# Designing a nanobody against an HxlR-type helix-turn-helix protein

Our target is an HxlR-type helix-turn-helix protein from Candidatus Saccharibacteria, possibly just one domain of it. Every structure and binding effect we discuss is a model prediction, and none is an experimental finding.

The target sequence: MSMCDSFKNDPKFKEALRVVGDFWTLRIIAALENEDLRFCGIERALTDSNPATLTNRLKKLEEHKIVARREDNGDTVYTLTRHGAALLPIVQQVHQFTQEV

Our starting nanobody, numbered sequentially rather than by an antibody scheme: EVQLVESGGGLVQPGGSLRLSCVGSGRTFWRFLVGWYRQAPGQEPEFLARINSFLTAEYADSVKGRFTISRDLAKSTVYLQMDYLKPEDTAVYYCNAVDERRGIDAWGQGTQVTVSS

A model of the two together, with the target as the first chain:
């Protein structure tokens, strides 16, 4: 939908940008694309992460209902929600942007 | 497991349009590679289109330019927009969902599309 001054100043859109524009958000979403992972699995997938930063970011993504925790054989794992999975096309576009030049 | 429910079929005149829907069950339906196939009586199933979780689509040559697959990841729904329908498009249309990592290959019950005057 394209309208003059419509969505770019919308508070919901601006909040989404704060979440999506974070260095870790799309990277965490990409890490969870194929499989639910424990914390250590996400940490291993994001080799430049530290536990404190990753913990804080995962908590924020849970608050925005982008990721969820669930129990799997006594382990806590993180999974993308359907809401969070809707961001996967953005991950693809960012990746494709890096394939130019 | 995953269950698929197709809808949107019916009777339409040649040159008309229909939009099919496939609603998938399960928490991780968004991970599935989802596609549309059709089968006319006495014929082998024919692949039409498929779409992944990144919204990348692939089409059979026979329907390129007339059919469009799309997907709403949050609503667990995949659509097939069919334009410029011909009598030869008459068939039962099936939704298929595949998760190769888990060995899942699921099919819906189908929806009838009939194109006639």
């Amino acid at each position: 939908m394209s309208m003059c001054d419509s969505f770019k100043n919308d508070p919901k859109f601006k909040e989404a940008l704060r979440v999506v524009g974070d260095f870790w958000t799309l990277r965490i979403i990409a890490a969870l694309e194929n499989e639910d992972l424990r914390f250590c699995g996400i940490e291993r997938a994001l080799t430049d992460s530290n536990p404190a930063t990753l913990t804080n970011r995962l908590k924020k993504l849970e608050e925005h209902k982008i990721v969820a925790r669930r129990e799997d054989n006594g382990d806590t794992v993180y999974t993308l929600t359907r809401h969070g999975a809707a961001l996967l096309p953005i991950v693809q576009q960012v990746h494709q942007f890096t394939q130019e030049v | 497991e995953v269950q698929l429910v197709e809808s949107g079929g019916g009777l339409v005149q040649p040159g008309g349009s229909l939009r099919l829907s496939c609603v998938g069950s399960g928490r991780t339906f968004w991970r599935f590679l989802v596609g549309w196939y059709r089968q006319a009586p006495g014929q082998e199933p024919e692949f039409l289109a498929r779409i992944n979780s990144f919204l990348t689509a692939e089409y059979a040559d026979s329907v390129k330019g007339r059919f469009t697959i799309s997907r709403d990841l949050a609503k667990s729904t995949v659509y097939l927009q069919m334009d410029y329908l011909k009598p030869e498009d008459t068939a039962v249309y099936y939704c298929n969902a595949v998760d190769e990592r888990r060995g899942i290959d699921a099919w819906g019950q189908g929806t009838q599309v009939t194109v006639s005057s």

The site joins two parts of the target. One runs from a helix into an acidic loop, through L32, E33, N34, E35 and D36. The other leads from a strand at T79 and L80 into a helix bearing R82, A85, L88, P89 and Q92.

We compare each variant with the reference, meaning the best design so far. Swaps are always in the binder.

## 1. Position 101

We begin in CDR3, with R to S at position 101. The predicted interface is worse than that of the reference. The binder's R101 lies against target N34 and forms a salt bridge with E35. With serine, the model cannot place the binder confidently, plausibly because a short, neutral side chain cannot replace that charge pair.

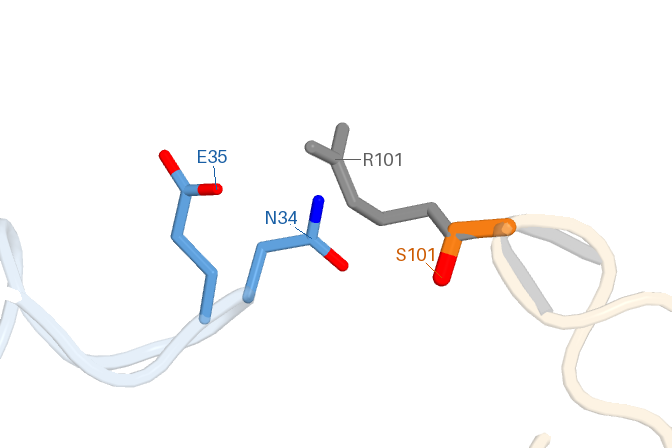
R to S at position 101 beside target N34 and E35, with the old side chain gray, the new one orange and target residues blue. In every panel, a dashed line is a polar contact in that particular model; the text follows the consensus of the predictions, so the two can differ.

## 2. Positions 31 and 55

Swapping R to F at position 31 and L to P at position 55 weakens predicted binding. In CDR1, R31 hydrogen-bonds to the target backbone at L32, E33 and E35 and pairs with D36. In CDR2, L55 rests on target P89. Phenylalanine cannot supply those polar bonds, and proline constrains a loop, so either might explain why no reliable pose emerges.

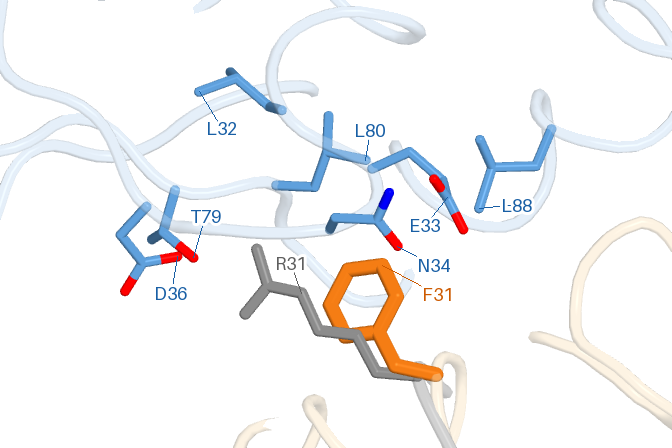
R to F at position 31, overlaid on the earlier pose near target L32, E33, N34 and D36.

## 3. Positions 27 and 30

Next come R to E at position 27 and W to Y at position 30, a pair that seems to help predicted binding greatly. R27 has a salt bridge to target D36 and a hydrogen bond to T79, but sits near the like charge of R70. E27 instead lies against T81 and R82, hydrogen-bonding to the R82 backbone.

Y30 keeps tryptophan's packing on target L80, R82, A85 and L88, gives up E33, and adds a hydrogen bond to the L80 backbone. The binder's S76 loses its bond to R82. Charge relief and new backbone bonds may both contribute. We carry both swaps into the new reference.

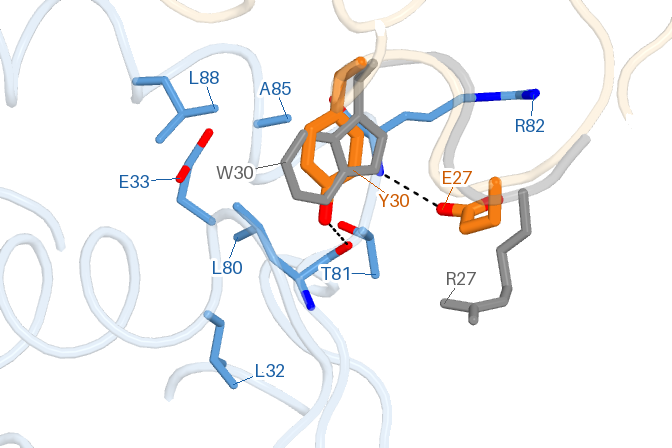
R to E at position 27 and W to Y at position 30, with target L80, T81, R82, A85 and L88.

## 4. Positions 31 and 54

Following R to S at position 31 and F to L at position 54, the binder is expected to bind much less tightly. Serine lacks R31's reach and charge at the acidic loop, while leucine offers less surface than the F54 ring does to target E33, L88 and Q92. The pose becomes uncertain, and we cannot divide the blame.

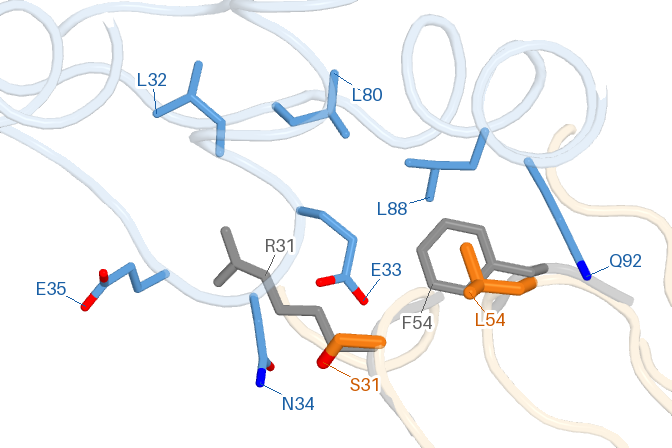
R to S at position 31 and F to L at position 54, overlaid on the earlier pose near target E33, E35, L88 and Q92.

## 5. Positions 27 and 30

If we swap E to Q at position 27 and Y to L at position 30, predicted binding is far poorer. Glutamine removes the negative charge near target R82, and leucine has neither tyrosine's ring nor a hydroxyl for the L80 backbone. Both losses may matter, though we have no trustworthy pose to inspect.

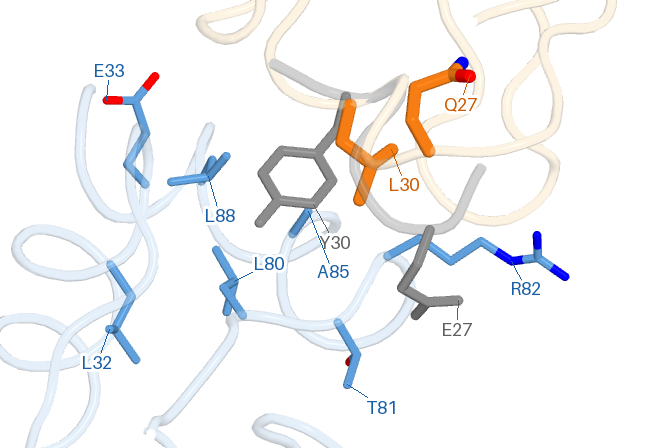
E to Q at position 27 and Y to L at position 30, overlaid on the earlier pose near target L80, T81 and R82.

## 6. Positions 27 and 54

Once we make E to L at position 27 and F to P at position 54, the modelled interaction is badly undermined. Leucine's side chain cannot take over E27's hydrogen bond to target R82. Proline removes the ring covering L88 and Q92 and may distort CDR2. The model finds no convincing placement.

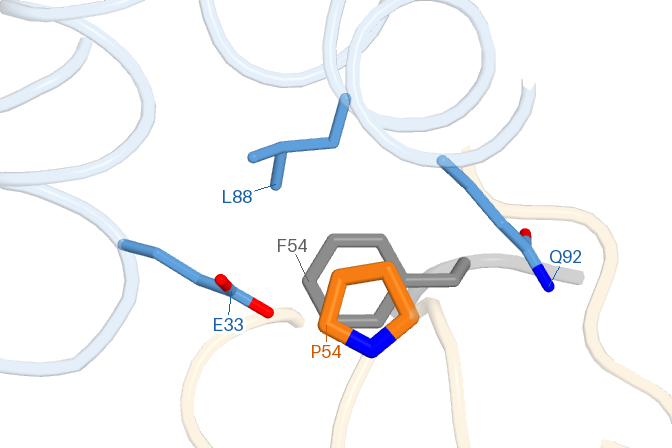
F to P at position 54, with target E33, L88 and Q92.

## 7. Position 53

With S to F at position 53, the predicted interface is far worse than the reference's. S53 only grazes target E33 and L88, yet replacing it leaves the pose unresolved. Perhaps there is no room for a ring here: a light contact need not mean free space.

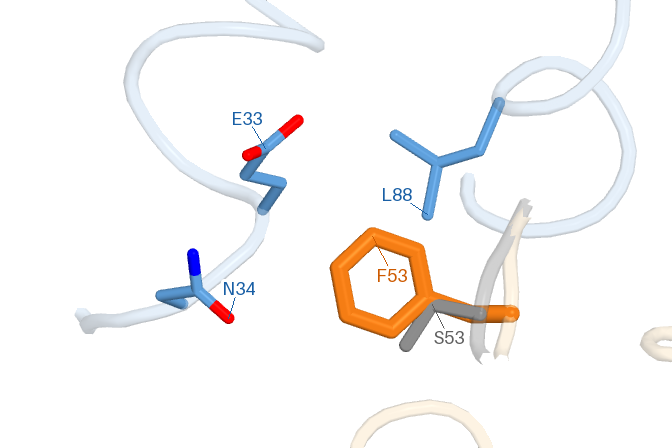
S to F at position 53, near target E33, N34 and L88.

## 8. Positions 27 and 30

Combining E to Q at position 27 with Y to I at position 30 sharply weakens predicted binding. Branched isoleucine cannot copy Y30's flat face or its bond to target L80, and again there is no dependable pose. Since variant 5 also carries Q27, we cannot pin either result on position 30 alone.

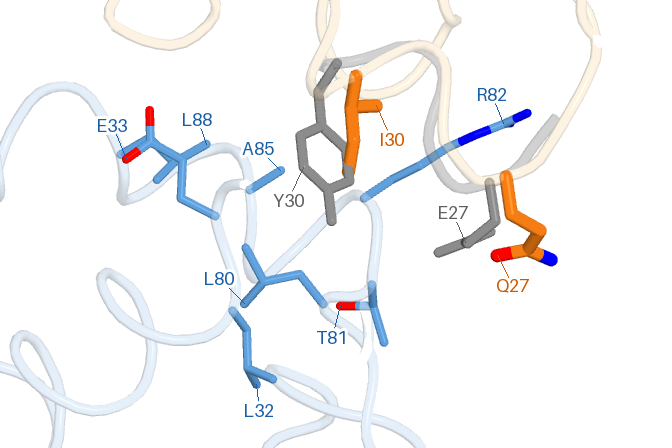
E to Q at position 27 and Y to I at position 30, with target L80, R82, A85 and L88.

## 9. Positions 27 and 30

Now take E to F at position 27 and Y to F at position 30. This seems to hurt predicted binding severely. A ring remains at position 30, but neither new side chain can hydrogen-bond to the target backbone at L80 or R82. That may be why the model cannot settle on a pose.

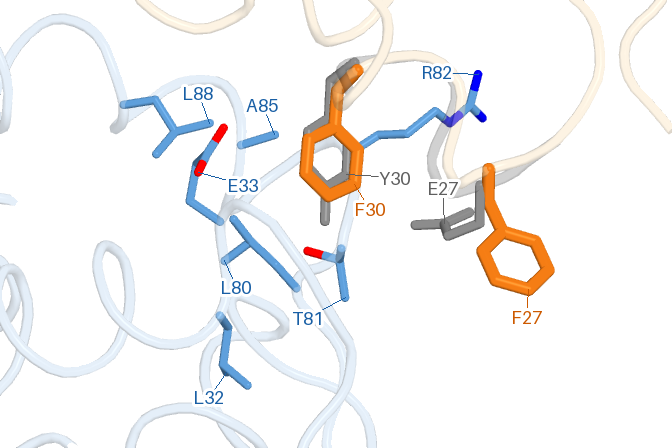
E to F at position 27 and Y to F at position 30, with target L80, T81 and R82.

## 10. Position 30

Following Y to F at position 30 alone, the binder is predicted to bind less tightly. The ring still sits against target L80, R82, A85 and L88, but the hydrogen bond to the L80 backbone disappears. A new salt bridge from the binder's E27 to R82 does not make up for it.

This isolates the hydroxyl and suggests its bond is valuable. It also implies that losing E27 deepens the drop in variant 9.

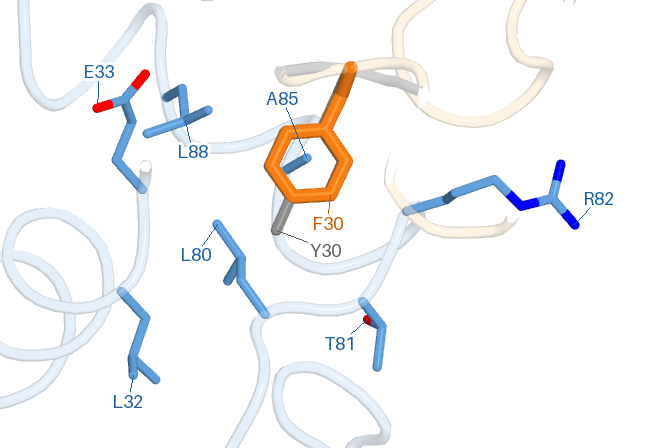
Y to F at position 30, with target L80, R82, A85 and L88.

## 11. Positions 30 and 31

If we make Y to M at position 30 and R to I at position 31, computed binding is much poorer, with no credible pose. These hydrophobic side chains cannot reproduce Y30's bond to target L80 or R31's polar network from L32 to D36. CDR1 probably loses its grip on both parts of the site.

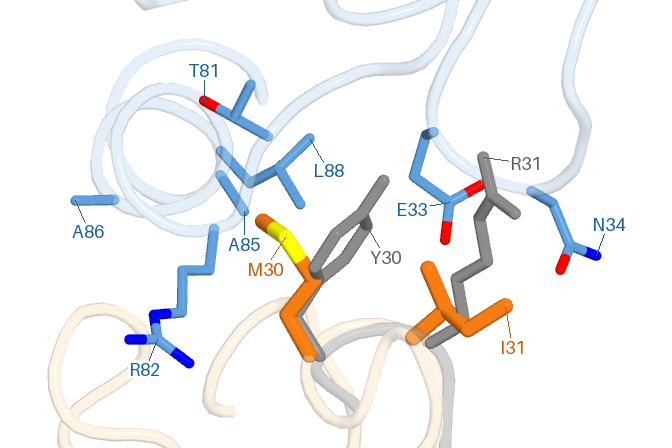
Y to M at position 30 and R to I at position 31, overlaid on the earlier pose near target E33, N34, R82 and A85.

## 12. Positions 27 and 30

Once E to S at position 27 and Y to S at position 30 are made, the predicted interaction is greatly undermined and the placement is unclear. Serine has a hydroxyl, but is presumably too short to bring it to target L80 or to cover A85 and L88. The charge near R82 goes as well.

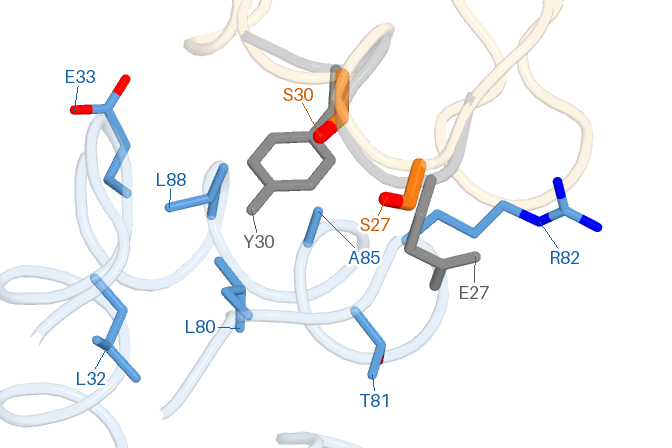
E to S at position 27 and Y to S at position 30, overlaid on the earlier pose near target L80, R82, A85 and L88.

## 13. Position 101

For R to K at position 101, the predicted interface is better than the reference's. Lysine keeps the salt bridge to target E35 and drops the packing against N34. Set beside the serine in variant 1, this suggests that a long, positive side chain matters, although the contacts do not explain lysine's advantage over arginine. K101 joins the reference.

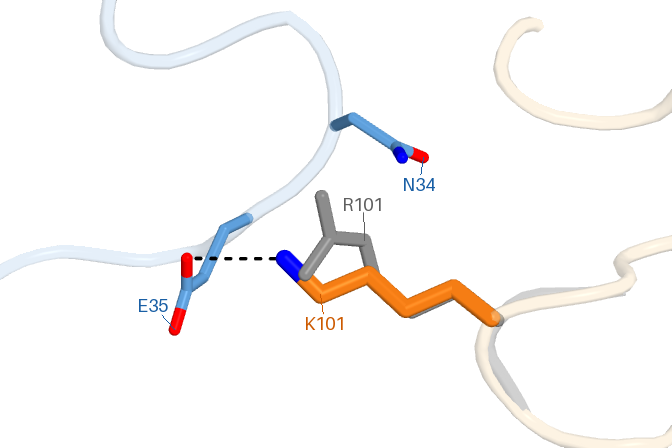
R to K at position 101, beside target N34 and E35.

## 14. Positions 27 and 31

Swapping E to W at position 27 and R to N at position 31 greatly weakens predicted binding. Tryptophan puts bulk where glutamate meets target T81 and R82. Asparagine can hydrogen-bond, but is short and cannot form R31's salt bridge with D36. With the pose in doubt, either explanation remains possible.

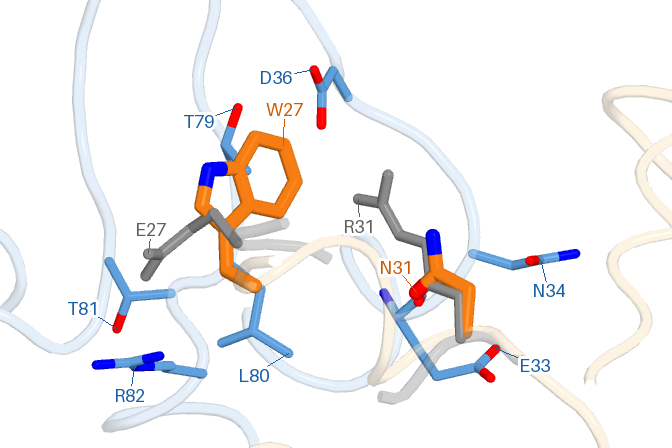
E to W at position 27 and R to N at position 31, overlaid on the earlier pose near target D36, T81 and R82.

## 15. Positions 27 and 30

E to Q at position 27, together with Y to W at position 30, seems to hurt modelled binding considerably. Q27 only brushes target R82, without glutamate's backbone bond. W30 packs broadly, adding E33, but makes no bond to the L80 backbone. The binder's R102 also loses a hydrogen bond to target N34. Broad packing apparently does not compensate for these polar losses.

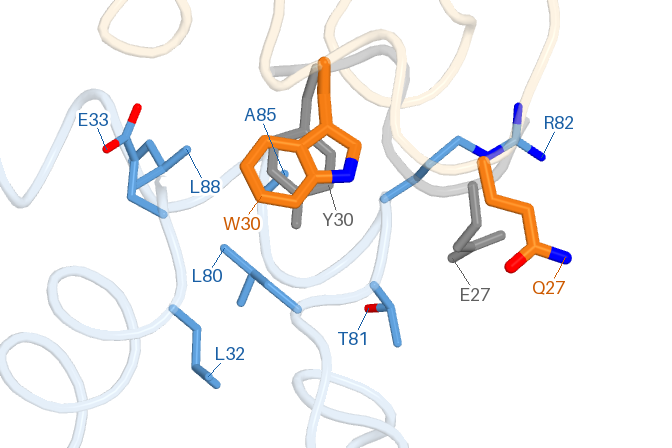
E to Q at position 27 and Y to W at position 30, with target E33, L80, R82 and L88.

## 16. Positions 27 and 53

Following E to W at position 27 and S to N at position 53, we expect much looser binding. W27 lies against target R70 and T79, abandoning R82, while N53 gains a hydrogen bond to E33 and packs against L88.

The binder's Y30 trades its backbone bond from target L80 to L32 and its packing from R82 to E33, and R31 loses its own bond to L32. This rearrangement of CDR1 may outweigh the new contacts.

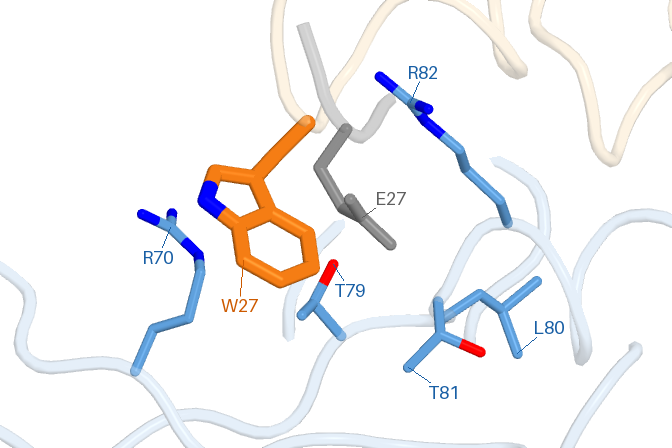
E to W at position 27, with target R70, T79, T81 and R82.

## 17. Position 28

If we swap T to L at position 28, predicted binding is poorer. Threonine skims target T79, and leucine adds only a faint touch on L80. Meanwhile the binder's E27 loses its packing against T81, so the larger residue may be nudging its neighbor out of place.

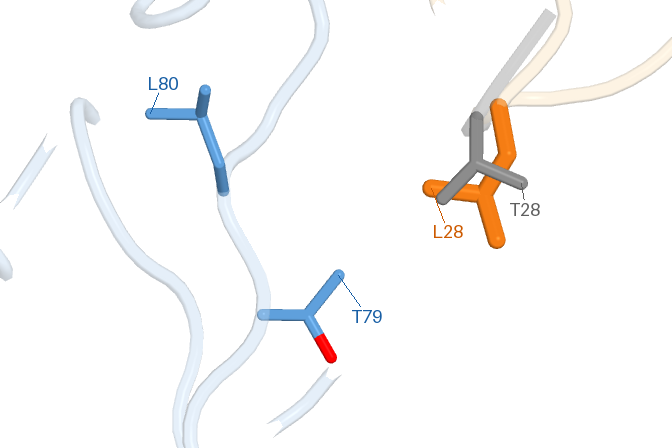
T to L at position 28, near target T79 and L80.

## 18. Positions 54 and 56

Once F to Y at position 54 and T to I at position 56 are made, the predicted interaction is strengthened. Y54 keeps the ring's contacts with target E33, L88 and Q92 and extends to V91. I56 packs against Q92, which threonine hardly reaches. The binder's Y30 exchanges contact with L88 for E33.

Fuller coverage of the helix is a plausible reason, though neither swap is tested alone. Both enter the reference.

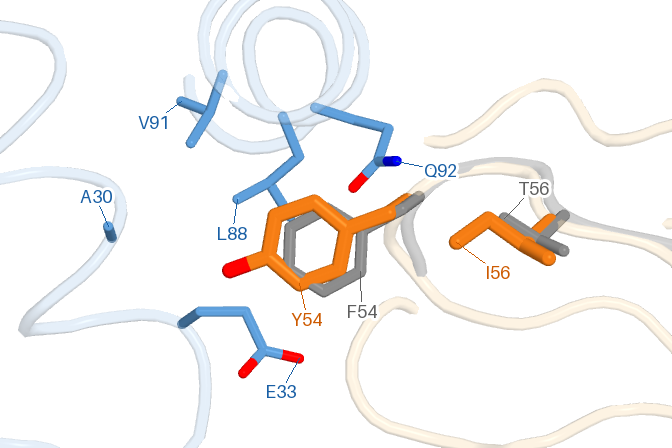
F to Y at position 54 and T to I at position 56, with target E33, L88, V91 and Q92.

## 19. Position 105

With D to N at position 105, the predicted interface is about equal to the reference's. Neither residue makes a lasting contact with the target, which fits the lack of effect. We keep D105.

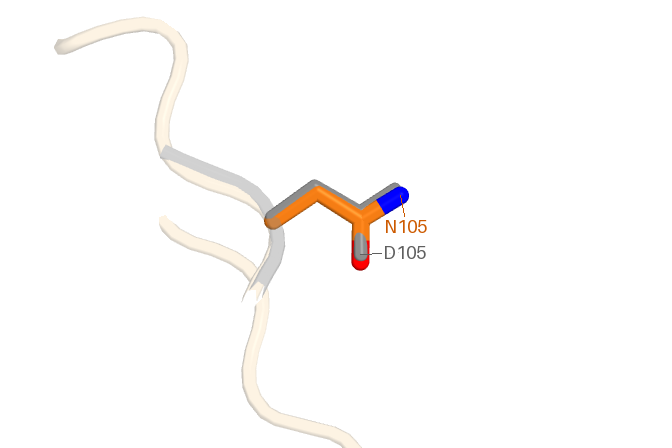
D to N at position 105, with no target residue close enough to draw.

## The resulting design

Our best design is variant 18, carrying E27, Y30, Y54, I56 and K101. It has a confidently modelled interface and is predicted to bind far better than the starting nanobody.

Its sequence: EVQLVESGGGLVQPGGSLRLSCVGSGETFYRFLVGWYRQAPGQEPEFLARINSYLIAEYADSVKGRFTISRDLAKSTVYLQMDYLKPEDTAVYYCNAVDEKRGIDAWGQGTQVTVSS

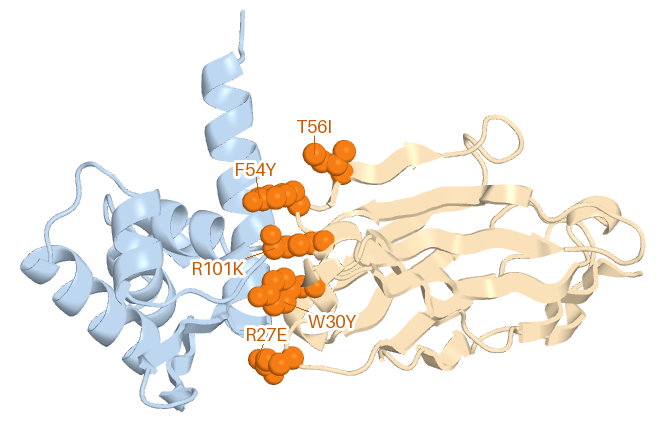
The whole final complex, with the target pale blue, the binder pale orange and side chains that differ from the start as orange spheres.

## What this target wants

In CDR1, the predictions favor glutamate at position 27, beside target R82, and tyrosine at position 30, whose ring packs while its hydroxyl reaches the L80 backbone. That hydroxyl has direct support from a single swap.

At the acidic loop, they favor long, positive side chains: the binder's R31 for the target backbone and D36, and K101 for E35. R31 is only ever replaced alongside another residue, so its case is less direct.

Along the helix, they favor an aromatic ring at position 54, with tyrosine and I56 the best pairing tried, covering target L88, V91 and Q92. The binder's L55 and framework L73 add hydrophobic contact with P89.

The models argue against bulk at positions 28 and 53 and against a short, neutral residue at 101, and both variants with a new proline in CDR2 fare poorly. Above all, they favor keeping CDR1's hydrogen bonds to the target backbone over trading them for hydrophobic surface.